# An antibody against the helix and strands of a DUF541 protein

The surface this antibody covers is made of a helix, the loops at either end of it, and the neighbouring strands. It mixes hydrophobic side chains with charged groups and exposed backbone. The target is a DUF541 domain-containing protein from Microbacteriaceae, and the binder is an antibody Fv.

Target sequence: MTKVVGTLRSTETQDSEGSGDNISEARQAAIAALNLDGFELQQVNTVTSKATGETTIKARARSTATKPLEASGANYSAALESYRASVLEGWQSQNLREVRE

Starting antibody: VH: QVQLVESGGGVVRPGRSLRLSCAASGFTFSDSEMNWVRQAPGKGLEWVAYIHSRRNKKYYRDSVKGRFTISRDDSKNTLYLQMNSLRTEDTAVYYCARDNAGDGSGYETDDEGLVWGLGTTVTVSS VL: DIVMTQSPLSLSVTPGEPASISCRSSQSVIVKNGISFLDWYLQKPGHSPQLLIYLNSLRASGVPDRFSGSGSGTEYTLKISRVEAEDVGVYYCMQEGPNSLTFGQGTKLEIK

Folding the sequences together gives this model.
């Protein structure tokens, strides 16, 4: 019997926008609009309007929620197939490794 | 490839003027917020001035206000720094620096920091 | 005006060993939702500065994960978990303001 273990991390995100007269003001607004309880900042991008010169920041935060996942099989390939079939929708597997027993 | 090339530095006496230029290529210059940053010999980095992408909004460090003027010519992809009433403490390498160019690309791995030119040297001495 | 003070001003590190650079501001940097508006730059010898860390915690593109930023309020730290020869240069913290930027005086990192 072969056993594989890993961690599922939620793929849930929050997106926000902020605007202002300059990058700093827009960045502050975008970040202030996120609720980071259970989320961590992932990415911040800047957009400036060609017509008006107004700056917009787009920000994304990703959920920090995790769950353990394990599966077993007759060999590594069977254990891995079972593991992949058990990955929940909206979750991404991380740190997959074989456990030798 | 993003490229920023400064020019117009030189050796001048106190009280004189110089005009620095920064030629930009490899990005949409008109969309970019631009800065001048300087570095005195053997010293650290010091921000000098900022200009907005389209609105001609300008900001300066206090020690250069009234003496320096940042400007841009988007048709020539060129940033300028007009330096009047130069003092010995203005001696430095001057860098132009692009802030993020806001192309509307979304959540890619765009950096939010400055992209720097090669620098041009200004020496003010008697 | 905010003054950014770095320490040490110079450090010499054996390759493979960790390094830590502190940045102290004279007043709190801008913070929104727990995110500090503080950046770190590296100026390699003979080169222009390059971004390492922005918003205290986000690594710039192509920056190895051995670089990390932490801190809050007036005290911030850049850590290099394992120094390599390519890391030599001068490190600067920078405070992002609404209308201005403020750099620390720099920390020179050398290889022993």
């Amino acid at each position: 019997m072969t056993k594989v273990v890993g961690t599922l991390r939620s793929t849930e995100t929050q997106d926000s926008e902020g605007s202002g007269d300059n990058i700093s003001e827009a960045r502050q607004a975008a970040i202030a609009a996120l609720n980071l309880d259970g989320f961590e900042l992932q990415q911040v991008n800047t957009v400036t309007s060609k017509a008006t010169g107004e700056t917009t920041i787009k920000a994304r935060a990703r959920s920090t929620a995790t769950k353990p996942l394990e599966a077993s099989g007759a060999n590594y390939s069977a254990a891995l197939e079972s593991y992949r079939a058990s990955v929940l929708e909206g979750w991404q597997s991380q740190n997959l490794r074989e456990v030798r027993e | 490839q993003v490229q920023l090339v400064e020019s117009g530095g030189g050796v001048v006496r106190p009280g004189r003027s110089l005009r620095l230029s920064c030629a930009a290529s490899g990005f949409t210059f008109s969309d970019s917020e631009m800065n001048w940053v300087r570095q005195a010999p053997g010293k650290g980095l010091e921000w000098v001035a900022y200009i907005h992408s389209r609105r001609n909004k300008k900001y300066y460090r206090d020690s250069v206000k009234g003496r320096f003027t940042i400007s841009r010519d988007d048709s020539k992809n060129t940033l300028y720094l007009q330096m009047n009433s130069l003092r010995t403490e203005d001696t430095a390498v001057y860098y132009c620096a692009r802030d993020n160019a806001g192309d509307g690309s979304g959540y890619e791995t765009d950096d939010e920091g400055l992209v720097w030119g090669l620098g041009t040297t200004v020496t003010v001495s008697s | 005006d905010i003054v950014m003070t770095q320490s040490p001003l110079s450090l010499s590190v054996t390759p493979g060993e960790p390094a830590s650079i502190s940045c102290r501001s004279s007043q709190s940097v801008i913070v929104k939702n727990g995110i500090s508006f503080l950046d770190w730059y590296l100026q390699k010898p003979g080169h222009s500065p390059q971004l390492l860390i922005y918003l205290n915690s986000l690594r710039a593109s192509g920056v190895p994960d051995r670089f990390s930023g932490s801190g809050s309020g007036t005290e911030y730290t850049l850590k290099i978990s394992r120094v390599e020869a390519e890391d030599v240069g001068v490190y600067y913290c920078m405070q992002e303001g609404p209308n201005s930027l403020t750099f620390g005086q720099g920390t020179k990192l050398e290889i022993k």

All structures and binding outcomes here are computer predictions, not measurements. Antibody residues carry H: for the heavy chain or L: for the light chain, and target residues have no prefix. Numbering runs sequentially along each chain. Each design is compared with the parent, meaning the best design so far.

## The light chain at the helix

Q: We begin with K to V at position L:32, in CDR-L1, where the lysine rests against Q28. Is this variant predicted to be the better binder?

A: Yes, it is predicted better, and it becomes the parent. Valine keeps Q28 and adds I31 and A32. A compact, nonpolar side chain probably suits this hydrophobic patch of helix better than a long, charged one.

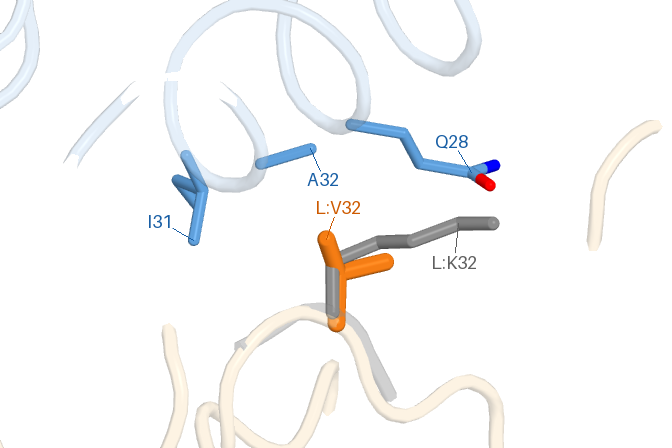
K to V at position L:32, with the old side chain in gray, the new one in orange, and target residues Q28, I31 and A32 in blue. In every panel, a dashed line is a polar contact in that particular model; the discussion ignores those that don't recur across predictions.

## CDR-H3 at the strands, CDR-L1 at the helix

Q: In CDR-H3, H:G104 only grazes V47. Does G to D at position H:104 improve recognition of the target?

A: No, predicted recognition is about the same, so glycine stays. The new residue pairs its backbone with that of T48, lies against S49 and K50, and hydrogen-bonds to the K50 backbone. The cost of drawing a charge out of water may offset these gains.

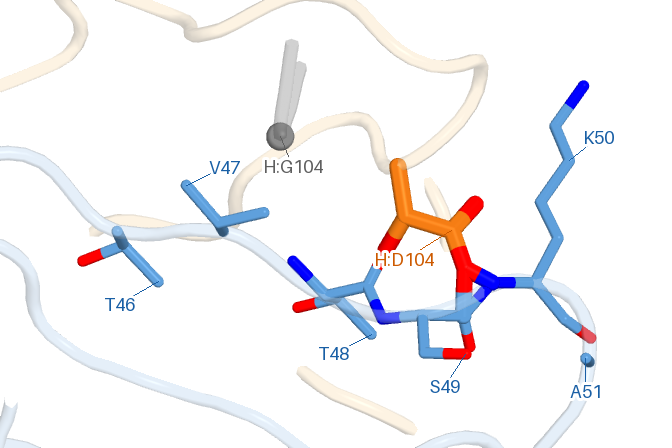
G to D at position H:104, beside the target stretch from T46 to A51.

Q: L:V32 sits against Q28, I31 and A32. With V to L at position L:32, is binding tightened or loosened?

A: Greatly loosened, according to the prediction, and we keep valine. No reliable bound arrangement emerges, so there are no contacts to interpret. Perhaps leucine's longer, branched shape crowds a spot where valine fits and from which a flexible lysine can bend away.

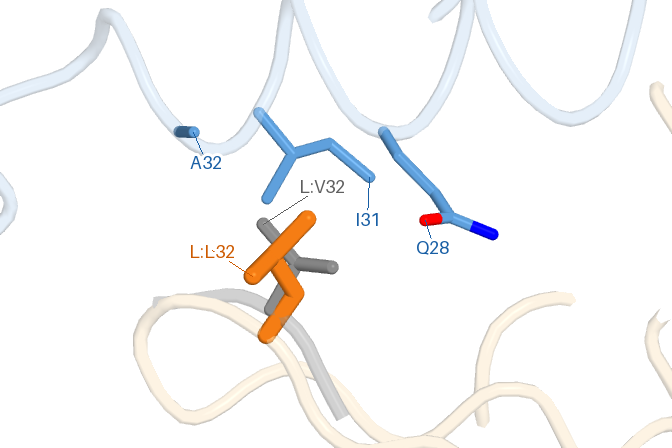
V to L at position L:32, with target residues Q28, I31 and A32.

Q: H:Y107 lies against D15, K58, A59 and R60, and its backbone hydrogen-bonds to Q43. Does the variant with Y to N at position H:107 bind more tightly than the parent?

A: Yes, it is predicted to bind more tightly, and the mutation is carried forward. Asparagine merely brushes T46 and V47, and H:R54 loses contact with G53, but H:G106 gains a backbone-to-backbone hydrogen bond with T48. Removing the ring may let the loop settle along the strand, so the benefit could lie with a neighbour.

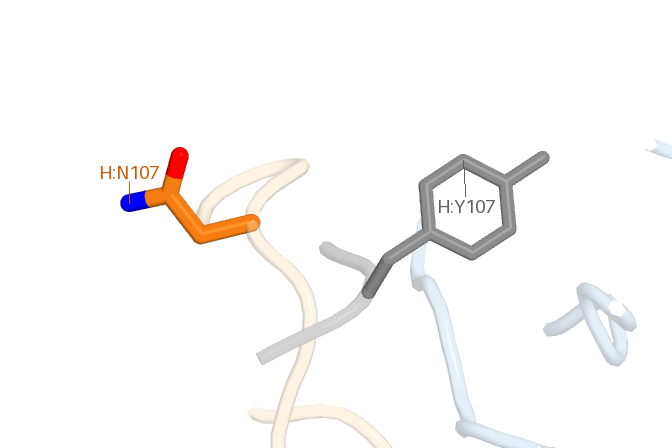
Y to N at position H:107, with the old binder laid onto the new pose and no target residue near enough to draw.

## Along the strand from L41 to T48

Q: In CDR-L2, L:L58 covers target residues L41, Q42 and Q43. Is the design with L to F at position L:58 predicted to be the better binder?

A: No, it is predicted worse, and leucine stays. Phenylalanine keeps L41 and Q42 but loses Q43. Farther away, the salt bridge from H:E108 to K58 disappears, while H:D31 meets T48 and H:K57 forms a salt bridge with D21. Such distant changes suggest that the ring shifts the seating of the whole antibody.

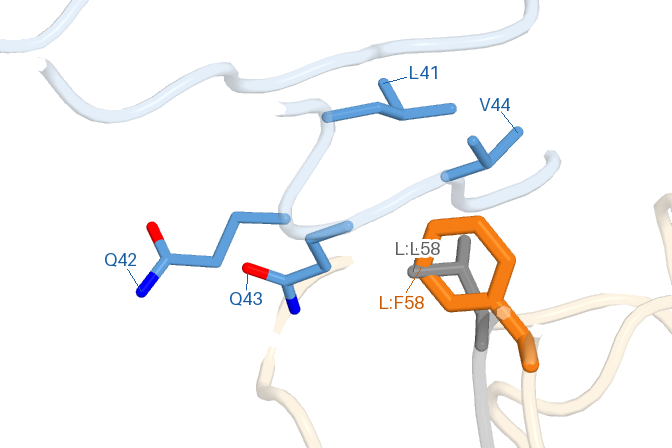
L to F at position L:58, beside target residues L41 to V44.

Q: H:G102 makes only glancing contact with T46 and T48. Does G to M at position H:102 improve recognition?

A: No, computed recognition worsens, and the parent stands. Methionine rests on T48, but the backbone bond from H:G106 to T48 and the salt bridge from H:E108 to K58 are both lost. The loop may need glycine's small size or flexibility to lie properly.

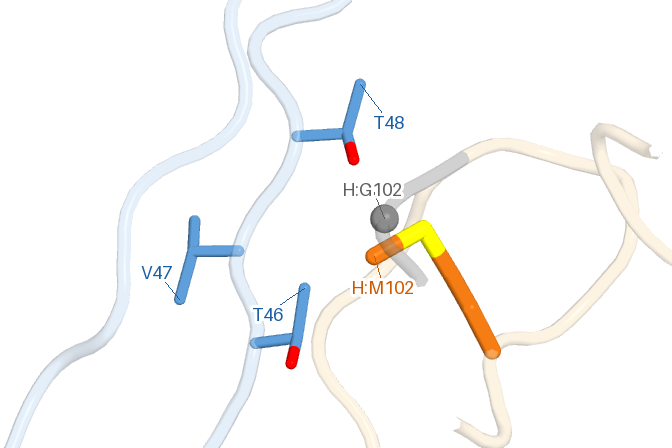
G to M at position H:102, near target residues T46, V47 and T48, with the old binder laid onto the new pose.

## CDR-H3 around I23, R27 and the adjoining strand

Q: H:D99 touches I23 on the helix. With D to E at position H:99, is binding tightened or loosened?

A: Seemingly neither, in the prediction, so aspartate remains. The longer glutamate forms a salt bridge with R27 and gives up I23, which looks like an even trade.

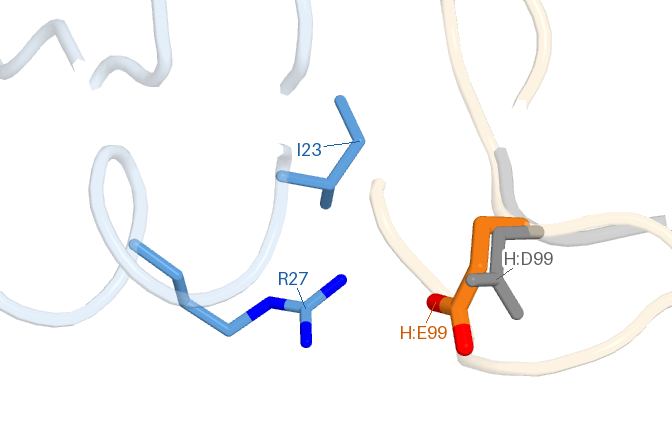
D to E at position H:99, with target residues I23 and R27.

Q: H:E112 lies against R27 and V44, forms a salt bridge with R27, and hydrogen-bonds to the side chain and backbone of T46. Does the variant with E to Y at position H:112 bind more tightly than the parent?

A: Yes, modelled binding is tighter, and this is our new parent. Tyrosine gives up those polar bonds but stays against R27 and V44, while L:Y54 gains a hydrogen bond to the V44 backbone. An aromatic ring can cover both arginine and valine, and it probably costs less to bury than a carboxylate.

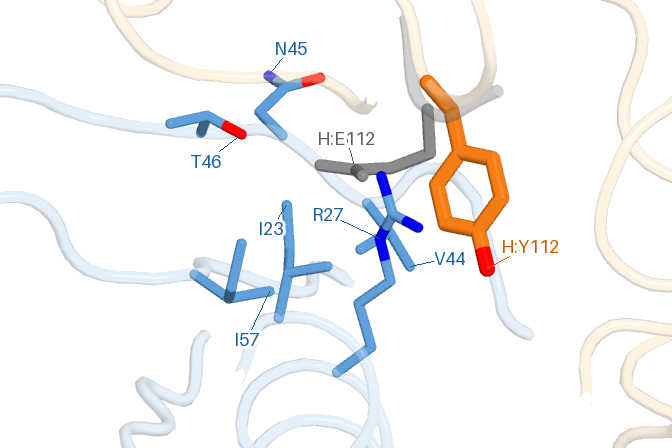
E to Y at position H:112, among target residues including R27, V44 and T46.

Q: H:D103 has no lasting contact with the target. Is the design with D to N at position H:103 predicted to be the better binder?

A: No, it is predicted comparable and is set aside. Asparagine finds no steady partner either, so the charge here appears to matter little.

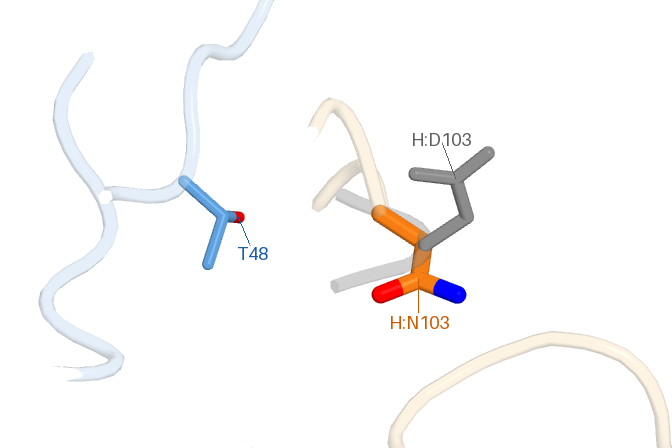
D to N at position H:103, with target residue T48.

Q: H:A101 just brushes T46. Does A to Y at position H:101 improve recognition?

A: No, predicted recognition is essentially unaffected, and alanine stays. Tyrosine reaches I23 and T55, the backbone of H:N100 hydrogen-bonds to T46, and H:T109 meets N45. The contacts do not explain why these additions bring no advantage.

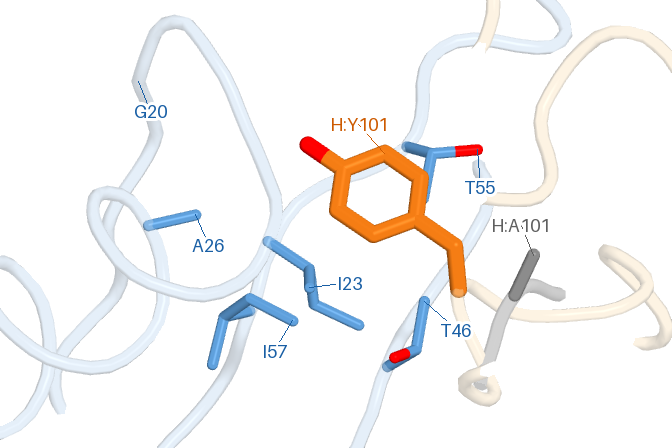
A to Y at position H:101, among target residues including I23, T46 and T55.

## CDR-L1 where the helix meets a loop

Q: L:I35 nestles among target residues I31, L36 and L41. With I to F at position L:35, is binding tightened or loosened?

A: Loosened, by the look of the prediction, so we keep isoleucine. Phenylalanine holds L36 and L41 but loses I31. In addition, L:Y54 loses its bond to the V44 backbone, L:L55 leaves V44, and L:L58 leaves Q42. The ring is plausibly too bulky and lifts the neighbouring loop off the strand.

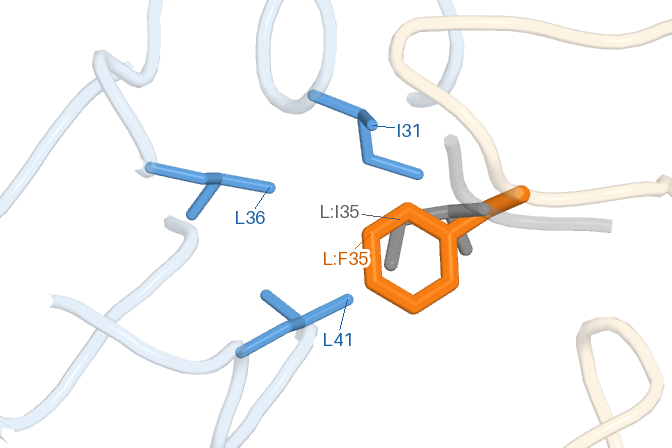
I to F at position L:35, with target residues I31, L36 and L41.

Q: L:N33 hydrogen-bonds to the target backbone at I31 and L34 and touches I31 and L36. Does the variant with N to L at position L:33 bind more tightly than the parent?

A: No, computed binding is essentially unchanged, and asparagine remains. Leucine exchanges those bonds for packing against A32 and L36. Elsewhere, H:T109 pairs its backbone with that of T46, L:Y54 settles against V44, and L:L55 loses I31. The gains and losses may simply cancel.

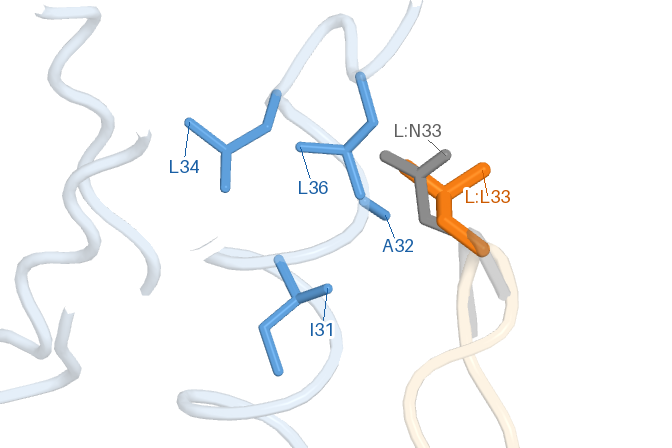
N to L at position L:33, with target residues I31, A32, L34 and L36.

## The heavy chain near T46 and D21

Q: H:T109 lightly touches T46. Is the design with T to S at position H:109 predicted to be the better binder?

A: No, it is predicted comparable, and threonine stays. Serine skims N45, and H:R55 no longer rests against D21. The threonine methyl group seems to contribute little.

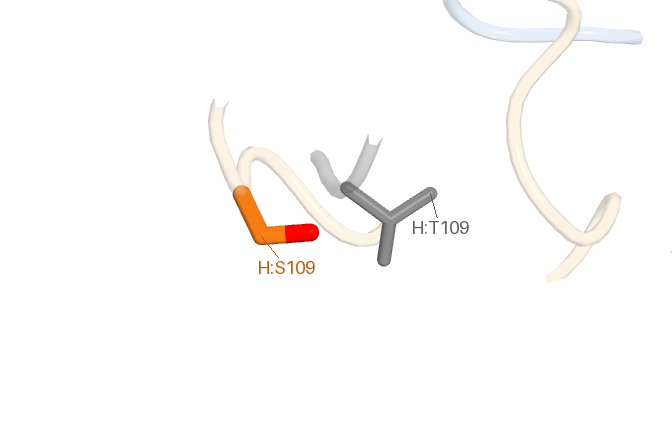
T to S at position H:109, with no target residue near enough to draw.

Q: In CDR-H2, H:R55 lies against the target loop residue D21 and forms a salt bridge with it. Does R to Y at position H:55 improve recognition?

A: No, modelled recognition is much the same, so arginine is retained. Tyrosine scarcely reaches D21, while H:T109 gains a backbone-to-backbone bond with T46. Either that bond compensates, or the salt bridge is worth little, as is common for those exposed to water.

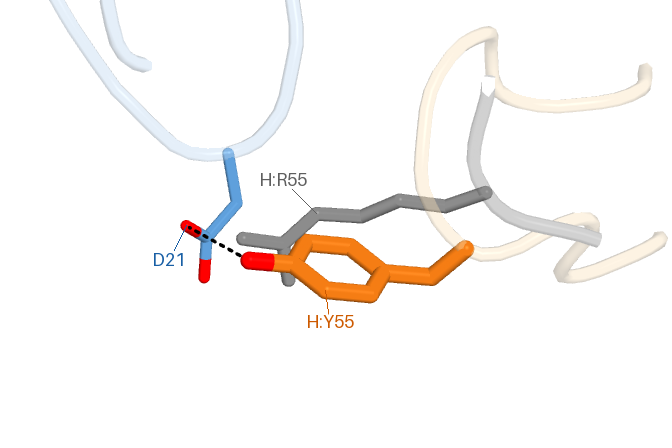
R to Y at position H:55, with target residue D21.

Q: H:N100 has only faint contact with I23, R27 and T46. With N to D at position H:100, is binding tightened or loosened?

A: Neither, as far as the prediction shows, and the parent stands. Aspartate sits against I23 and T46 and hydrogen-bonds to T46. The penalty for partly burying its charge may use up that gain.

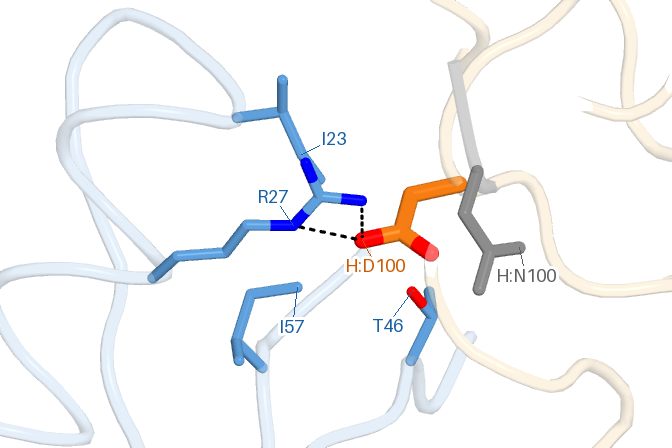
N to D at position H:100, with target residues I23, R27, T46 and I57.

Q: H:H52 leans on N22, just before the helix. Does the variant with H to S at position H:52 bind more tightly than the parent?

A: No, predicted binding is essentially unchanged, and histidine stays. Serine makes no lasting contact, and H:R55 stops packing against D21. This corner of the interface probably bears little load.

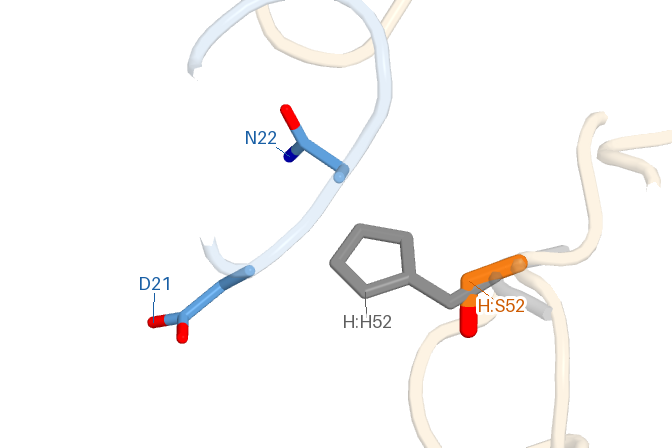
H to S at position H:52, with target residues D21 and N22.

## The whole interface

The best design combines K to V at position L:32, Y to N at position H:107, and E to Y at position H:112. It is predicted to bind far better than the starting antibody.

Final antibody: VH: QVQLVESGGGVVRPGRSLRLSCAASGFTFSDSEMNWVRQAPGKGLEWVAYIHSRRNKKYYRDSVKGRFTISRDDSKNTLYLQMNSLRTEDTAVYYCARDNAGDGSGNETDDYGLVWGLGTTVTVSS VL: DIVMTQSPLSLSVTPGEPASISCRSSQSVIVVNGISFLDWYLQKPGHSPQLLIYLNSLRASGVPDRFSGSGSGTEYTLKISRVEAEDVGVYYCMQEGPNSLTFGQGTKLEIK

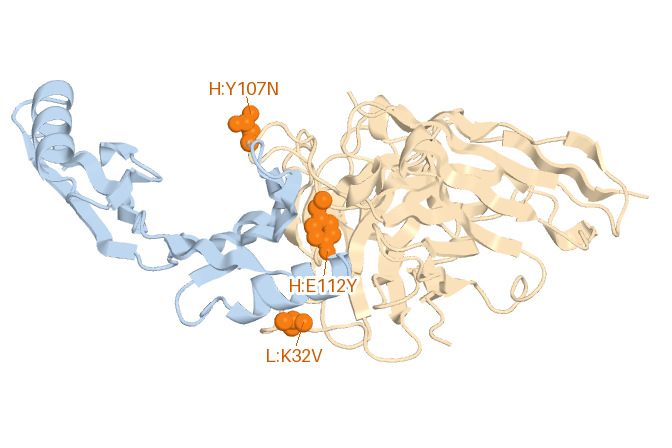
The final complex, with the target in pale blue, the binder in pale orange, and side chains that differ from the start as orange spheres.

What does this target want from a binder? On the hydrophobic patch formed by its I31, A32, L36 and L41, the predictions favor closely fitted aliphatic side chains: valine at L:32, isoleucine at L:35 and leucine at L:58. They disfavor extra bulk, whether phenylalanine at L:35 or L:58 or, most sharply, leucine at L:32.

Over R27 and V44, they favor tyrosine at H:112 over glutamate, with H:D99 and L:E96 supplying salt bridges to R27. Along the strand, they favor a CDR-H3 that can pair the backbone of H:G106 with T48, with glycine rather than methionine at H:102 and asparagine rather than tyrosine at H:107.

The CDR-H2 positions facing D21 and N22 tolerate the mutations tried, and added contacts at H:100, H:101 and H:104 bring no clear predicted gain. Overall, the predictions favor a snug nonpolar fit on the helix, an aromatic ring against R27, and no bulk that keeps the loops from lying along the strand.